The target was large ribosomal subunit protein uL22 from Rhabditida.

Target sequence: MGKIHYSKQPENSTKSCKARGSDLRVHFKNTHETAQAIKHMPLKRAIRFLENVKEKKEIVPFRKFNHRVGRKAQTKAWGHTQGRWPKKSAEFLLQLLRLVIF

Starting minibinder: SSEWLAREAIQLAIGMAEILLEAMAEEGIEFDEDDEESVNEYAISRMSISMLERLIAIKERAIERTDDPDEKAEIEVMLQRLRDELARRRAAQ

A model of the two together, with the target as the first chain:
């Protein structure tokens, strides 16, 4: 058993190692593009859009961080060519909107 | 009015997202995205006093517009939590 307090070390190590830096950089870029898409939308439209992104019913256009982002037919609605459906970013913004609204 | 609430909510949520992602990158940690309370706790801990005041104003307006007593009670719980956090920060200045 030893003198090491298990609750301190394992808990801190687990939390501090949950995500890698490269994964956080991808989350940054995806969330930026998603936030730009909803920036000027009415609130109810923004919520519906984010839910639809999670289901791939609507696309987020990728304008700034578009390197090696594929062309998608859904981007025609935006007058654009490149886009993705970042589920994690959509859920993150929905969680923050829920905090603000509810 | 409802237009003010809607516009302010989106702008605040976007600002929160930018601050949170920057803090997570600097600290090298990520909260569990499936745990709403972990996200809320982290967001509240990282908001500026100005953002807290703006969020409180949103909640105060939402209570006035909500007729459903269950929704109103949930907003009041969060509003009290935000007021307590703001008071704690002002006492620490």
């Amino acid at each position: 058993m030893g003198k090491i307090h298990y609750s301190k070390q394992p808990e801190n190590s687990t939390k501090s190692c949950k995500a890698r830096g490269s994964d956080l950089r991808v989350h940054f870029k995806n969330t930026h593009e998603t936030a730009q898409a909803i920036k000027h939308m009415p609130l109810k439209r923004a919520i519906r859009f984010l839910e639809n992104v999670k289901e791939k019913k609507e696309i987020v256009p990728f304008r700034k961080f578009n390197h090696r982002v594929g062309r998608k037919a859904q981007t025609k609605a935006w007058g654009h060519t490149q886009g993705r459906w970042p589920k994690k970013s959509a859920e993150f913004l929905l969680q923050l909107l829920r905090l603000v609204i509810f | 009015s409802s237009e003010w609430l809607a516009r302010e909510a989106i702008q605040l949520a976007i600002g929160m997202a930018e601050i949170l992602l920057e803090a997570m990158a600097e600290e090298g940690i990520e909260f569990d995205e499936d745990d709403e309370e972990s996200v809320n706790e982290y967001a509240i801990s990282r908001m500026s006093i100005s953002m807290l005041e703006r969020l409180i104003a949103i909640k105060e307006r939402a209570i006035e517009r909500t007729d459903d007593p269950d929704e109103k009670a949930e907003i009041e719980v969060m509003l009290q939590r935000l007021r307590d956090e703001l008071a704690r920060r002002r006492a620490a200045q």

Nothing was measured experimentally; all structures and binding effects are computational predictions.

## Candidate 1: K59M

Lys59, on the binder's third helix, hydrogen-bonded to the target backbone at Leu99, Val100 and Phe102. With K59M, the design was predicted to bind far more weakly than the start. Met59 made no lasting contact and the binder docked differently, probably because methionine cannot replace lysine's amine as a hydrogen-bond donor.

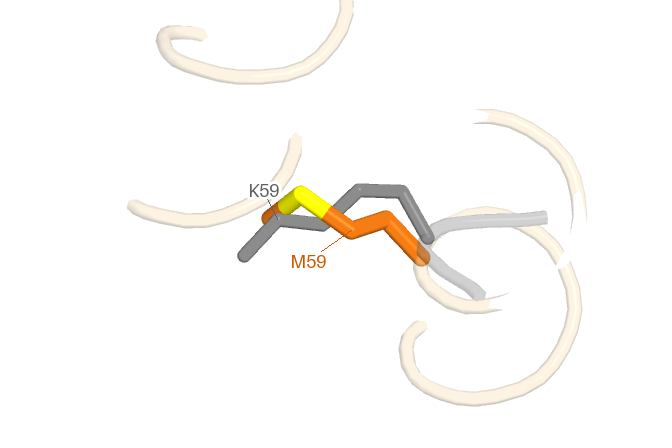
K59M with the old binder overlaid on the new pose, old side chain gray and new orange; target residues, elsewhere blue, are too distant to draw. Dashes in these pictures mark polar contacts in a single prediction; only those that persist from model to model count as bonds in the text.

## Candidate 2: M16W

M16W enlarged a helix 1 residue that lay against target Leu96, Leu99 and Val100. Predicted binding was weaker. Trp16 reached the same residues, so the contacts alone did not explain the loss, though a rigid indole may fit less comfortably than flexible methionine.

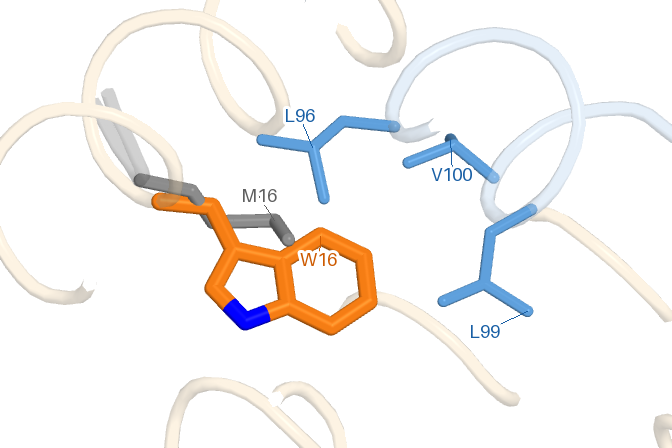
M16W beside target Leu96, Leu99 and Val100.

## Candidate 3: L55Y

On binder helix 3, Leu55 rested on target Val100. The L55Y candidate was predicted to bind more weakly. Tyr55 still met Val100, but the binder shifted, losing contacts with target Leu99 and its Glu36 salt bridge to target Arg98. The ring may have needed more room than was available.

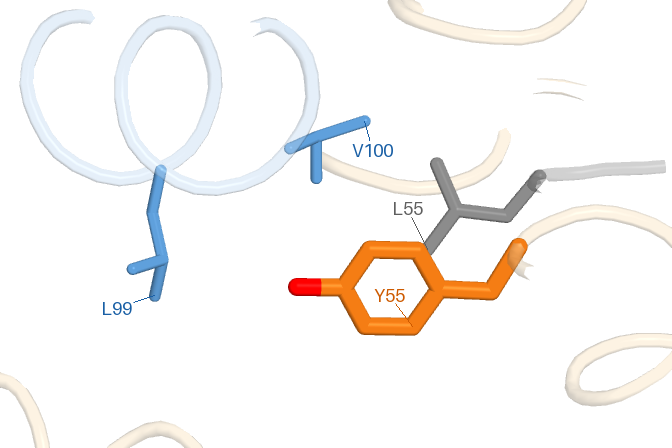
L55Y near target Leu99 and Val100.

## Candidate 4: G28W

G28W replaced a binder loop glycine that had no consistent target contact, and modelled binding weakened. Trp28 reached target Cys17, Arg20 and Gly21, but binder Leu21 lost target His27, and binder Glu30 came close to the likewise negative target Asp23. Repulsion or reduced loop flexibility may have outweighed the added surface.

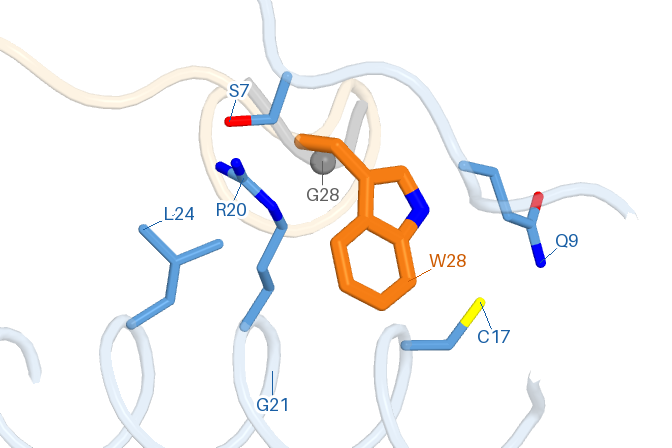
G28W near target Cys17, Arg20 and Gly21, with the old binder overlaid on the new pose.

## Candidate 5: E30R

Glu30, in the same binder loop, also lacked a stable partner. Reversing its charge with E30R gave a design predicted to bind more tightly, which became the best design so far. Arg30 formed a salt bridge with target Asp23, apparently worth more than the cost of sitting near the positive target Arg20.

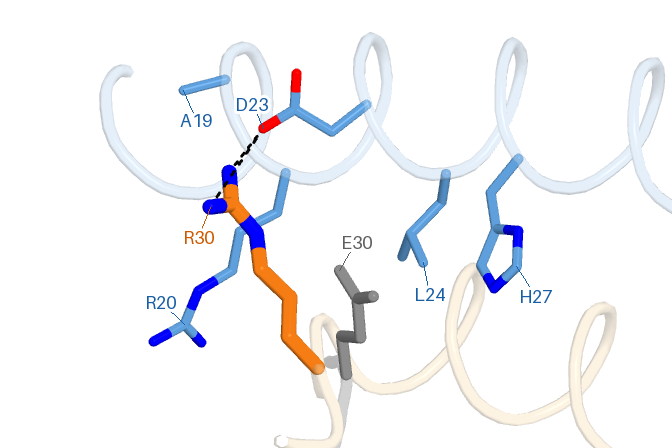
E30R with target Arg20, Asp23, Leu24 and His27.

## Candidate 6: R30E+V39I+N40S

This candidate reverted Arg30, the partner of target Asp23, and changed two helix 2 residues: Val39, which grazed target Phe92, Gln95 and Leu96, and Asn40, which leaned on target Leu99. It was predicted to bind more weakly than the E30R design. The salt bridge disappeared, while Ile39 and Ser40 made only glancing contacts. The reversion plausibly contributed, but the mutations were not separated.

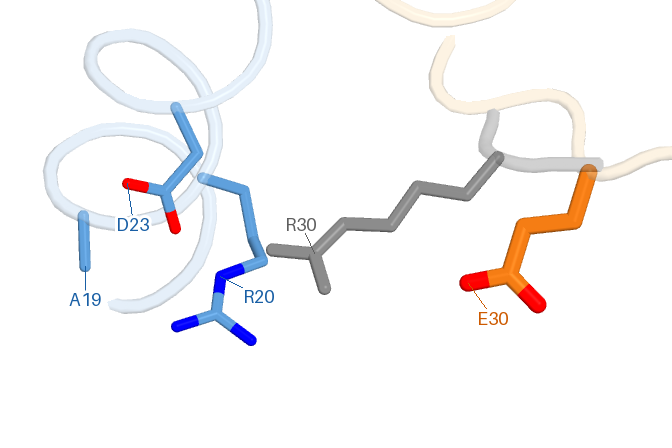
R30E near target Ala19, Arg20 and Asp23.

## Candidate 7: L12D

Leu12 on binder helix 1 covered target Val100. After L12D, predicted binding was far weaker, and the binder could not be placed reliably. A likely cause was the cost of stripping water from a carboxylate to set it against a nonpolar side chain.

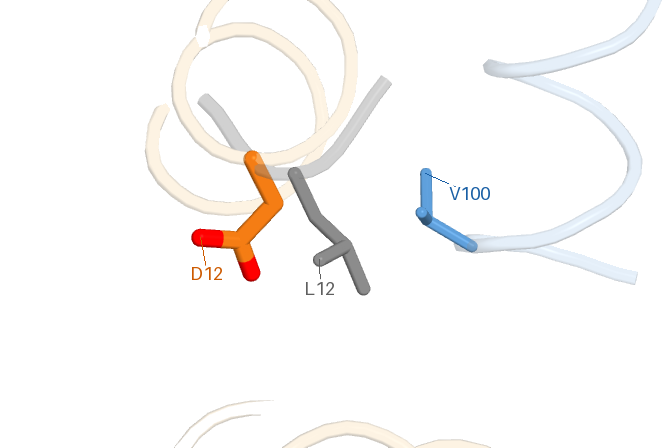
L12D and target Val100.

## Candidate 8: M24F+R30E+V39N

In the E30R design, Met24 on helix 1 brushed target Leu24, Arg30 paired with target Asp23, and Val39 skimmed target Phe92, Gln95 and Leu96. The triple mutant was predicted to bind more tightly and became the best design so far.

Phe24 settled against target Phe92, and Asn39 hydrogen-bonded to target Gln95, a natural pairing of amides. Binder Phe31 also gained target Phe92 and Leu96, and binder Ala9 gained target Ile101. Together these apparently more than repaid the lost salt bridge. With Glu30 restored, only M24F+V39N was carried forward.

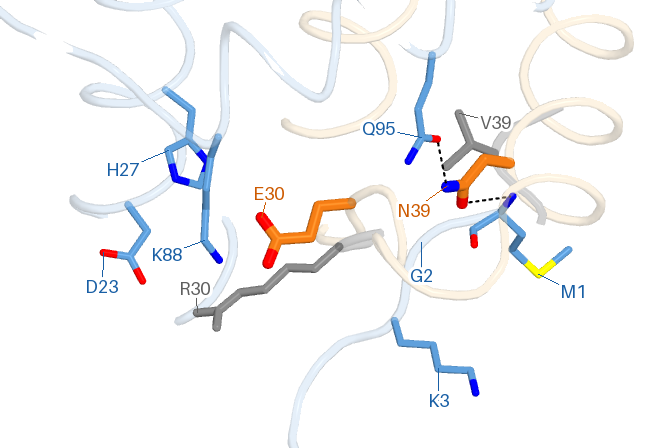
R30E and V39N with target Asp23, His27, Lys88 and Gln95.

## Candidate 9: I14W+L55Y+K59I

Binder Ile14 sat against target Ala35 and Lys39, Leu55 met target Val100, and Lys59 held the nearby target backbone. Mutating all three gave far weaker predicted binding than M24F+V39N. No trustworthy arrangement emerged, so new contacts could not be read. The earlier results at positions 55 and 59 made both suspects, leaving the effect of Trp14 unknown.

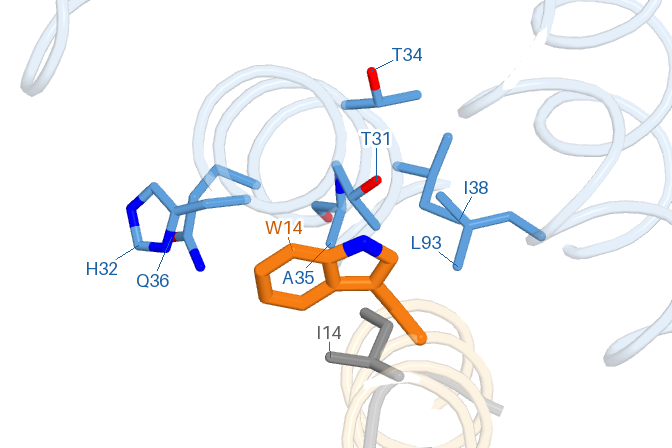
I14W overlaid on the earlier design's pose, near target Thr31, Ala35, Ile38 and Leu93.

## Candidate 10: F24V+G28W+E36Y

Before these mutations, binder Phe24 touched target Phe92, Gly28 was free, and Glu36 on helix 2 lay along target Gln95 while pairing with target Arg98. The candidate was predicted to bind far more weakly. In a shifted complex, Val24 met target Leu24, Trp28 grazed target Lys3, and Tyr36 kept Gln95 without the salt bridge. Losing both aromatic and charge pairing could explain this, and G28W had already been unfavorable alone.

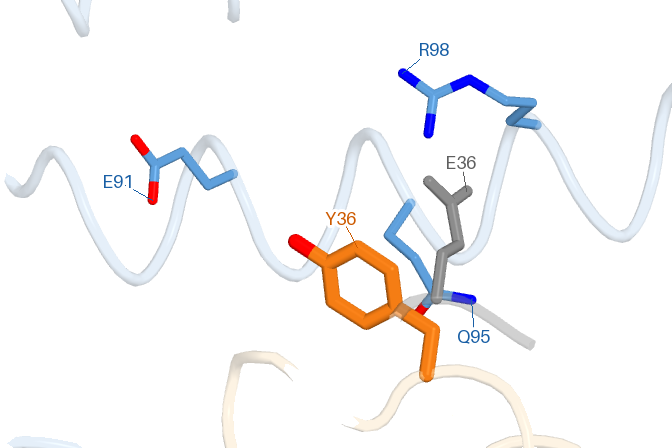
E36Y with target Glu91, Gln95 and Arg98.

## Candidate 11: M16F+E30Q+L55N

Binder Met16 contacted target Leu96 and Leu99, Glu30 lightly touched target His27 and Lys88, and Leu55 met target Val100. Replacing them left predicted binding about the same, and the mutations were not kept. Phe16 retained only Leu96, Gln30 reached target Asp23 and Arg25, and Asn55 stayed on Val100, adding a hydrogen bond to its backbone. Gains and losses may have cancelled.

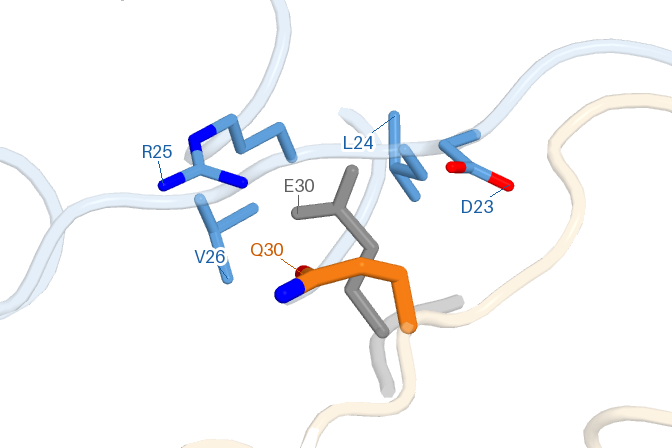
E30Q near target Asp23 and Arg25, with the old binder overlaid on the new pose.

## Candidate 12: N40A

N40A trimmed the helix 2 residue resting on target Leu99. Predicted binding was essentially unchanged, so Asn40 stayed. Alanine still reached Leu99, suggesting that this contact did not need the amide.

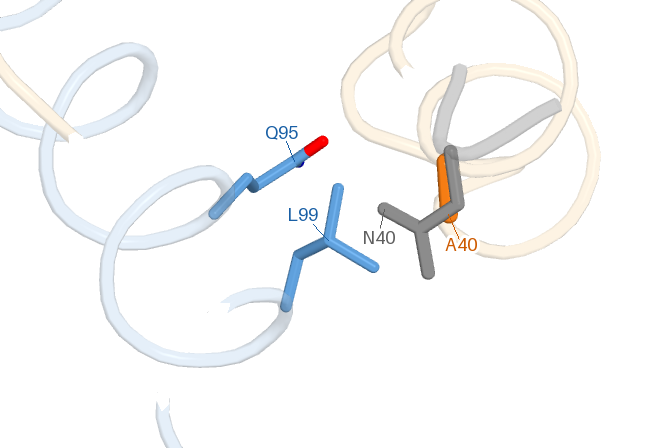
N40A beside target Gln95 and Leu99.

## Candidate 13: L5A

Leu5, early in binder helix 1, had no persistent target contact. L5A was predicted to bind about as tightly and was not adopted. Ala5 made no contact either, and losing the contact between binder Ala9 and target Ile101 seemed to cost little.

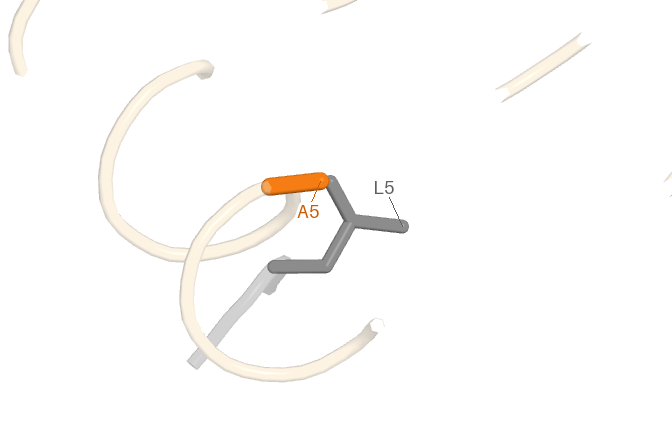
L5A, with no target residue near enough to draw.

## Candidate 14: I14G+L20N+L55I

On binder helix 1, Ile14 touched target Ala35 and Lys39, and Leu20 covered target Phe92 and Leu96; on helix 3, Leu55 met target Val100. Far weaker binding was predicted for the combination. The binder shifted, Gly14 hardly reached its partners, and Asn20 lost contact, while Ile55 touched target Leu99 and Val100. Removing hydrophobic bulk from helix 1 was the likeliest cause, though no mutation was isolated.

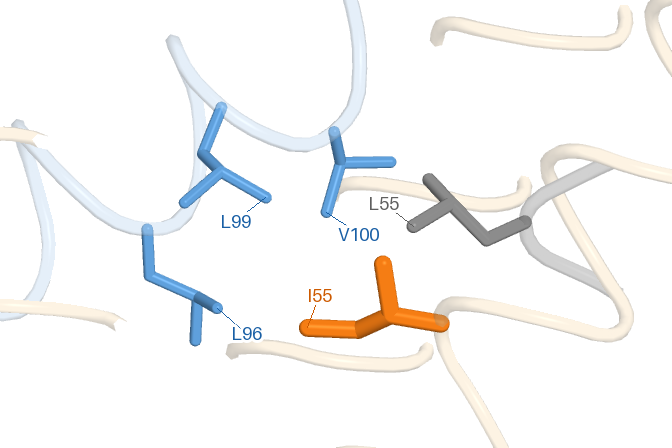
L55I with target Leu96, Leu99 and Val100.

## Candidate 15: F24M+A25E+L55I

Binder Phe24 lay on target Phe92, Ala25 skimmed target Arg20 and Leu24, and Leu55 touched target Val100. This set left predicted binding roughly level and was not retained. Met24 and Ile55 preserved their predecessors' contacts, and Glu25 leaned on Leu24. That made L55I a less likely culprit in the previous candidate.

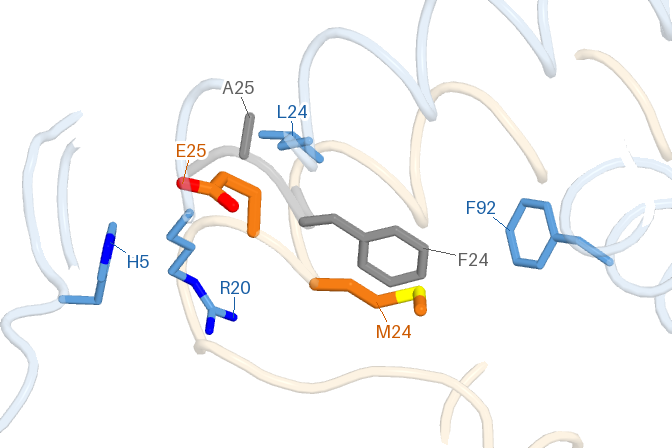
A25E and F24M with target Arg20, Leu24 and Phe92.

## Candidate 16: N39V

N39V restored the starting valine where binder Asn39 hydrogen-bonded to target Gln95. This single mutation was predicted to weaken binding greatly. Val39 still touched Gln95 but could not form the bond; binder Phe24 also lost target Phe92, and binder Phe31 lost target Leu96. Asn39 therefore appeared important to the gain in candidate 8, perhaps by holding neighboring hydrophobic contacts in register.

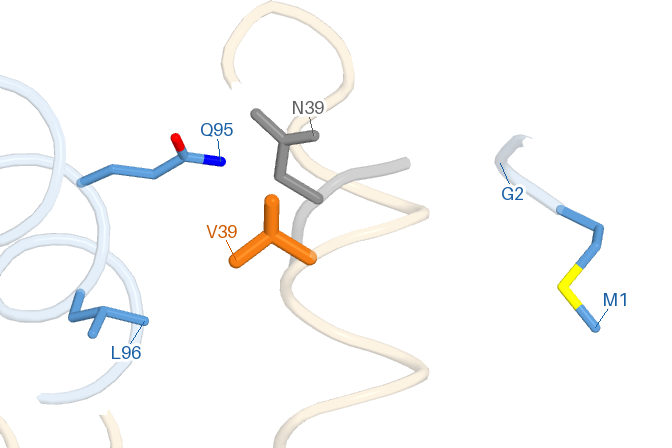
N39V near target Gln95 and Leu96.

## Candidate 17: F24M+S38G+I58V

Binder Phe24 contacted target Phe92, Ser38 on helix 2 had no regular partner, and Ile58 on helix 3 touched target Val100. Predicted binding hardly moved, and the best design so far stood. Met24 and Val58 kept those contacts and Gly38 made none, again suggesting that position 24 did not require an aromatic ring.

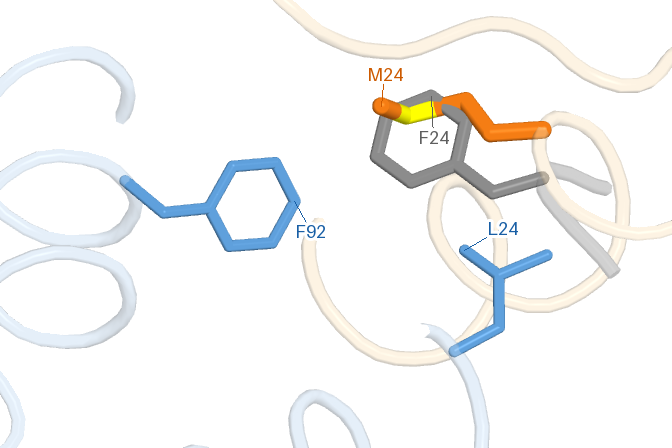
F24M with target Leu24 and Phe92.

## Candidate 18: A6W+G28I+I29W

Ala6 on binder helix 1 met target Leu43; in the loop, Gly28 was free and Ile29 touched target Ile4. The bulkier candidate was predicted to bind more weakly. Trp6 added target Ile101, Ile28 grazed target Ile4 and His5, and Trp29 touched target Gly2 and hydrogen-bonded to the backbone of target Met1. However, binder Ile10, Phe24 and Phe31 lost target Lys39, Phe92 and Leu96, respectively, probably a poor trade of central contacts for peripheral ones.

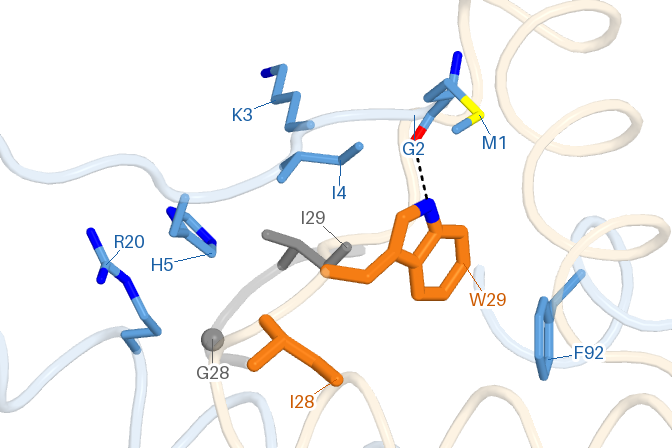
I29W and G28I near target Met1, Gly2, Ile4 and His5.

## What the predictions favor

The best design overall was candidate 8, which differed from the start by M24F+V39N. It was predicted to bind far more tightly than the start, with a confidently modelled interface.

Final sequence: SSEWLAREAIQLAIGMAEILLEAFAEEGIEFDEDDEESNNEYAISRMSISMLERLIAIKERAIERTDDPDEKAEIEVMLQRLRDELARRRAAQ

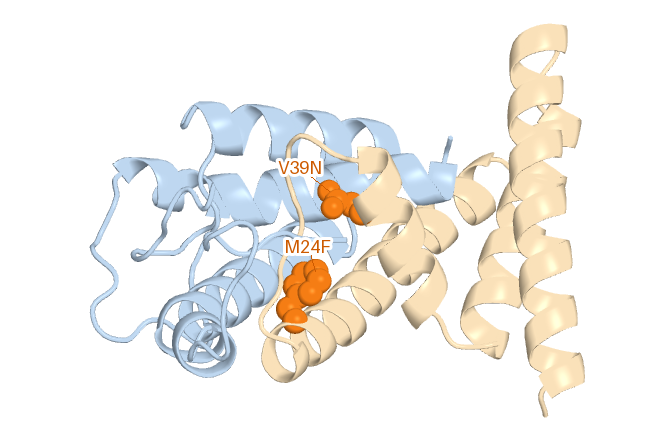
The final complex, target pale blue and binder pale orange, with side chains changed from the start as orange spheres.

The predictions favor a hydrophobic face on binder helix 1: Leu12, Met16, Leu20, Leu21 and a phenylalanine or methionine at 24 covered target Phe92, Leu96, Leu99 and Val100, while Ile10 and Ile14 met the target helix around Ala35 and Lys39. Around that face, they favor specific polar partners, above all binder Asn39 for target Gln95 and binder Lys59 for the target's C-terminal backbone. Binder Glu36 paired with target Arg98, but was never mutated alone. Binder Arg30 helped the starting design and was not tried alongside Asn39.

Binder positions 5 and 40 tolerated alanine, and modest side chains at 55 and 58 were accepted in combinations. The predictions argue against a negative charge at 12, nonpolar replacements at 39 or 59, stripping hydrophobic bulk from 14 and 20 together, tryptophan at 16 or 28, and tyrosine at 55.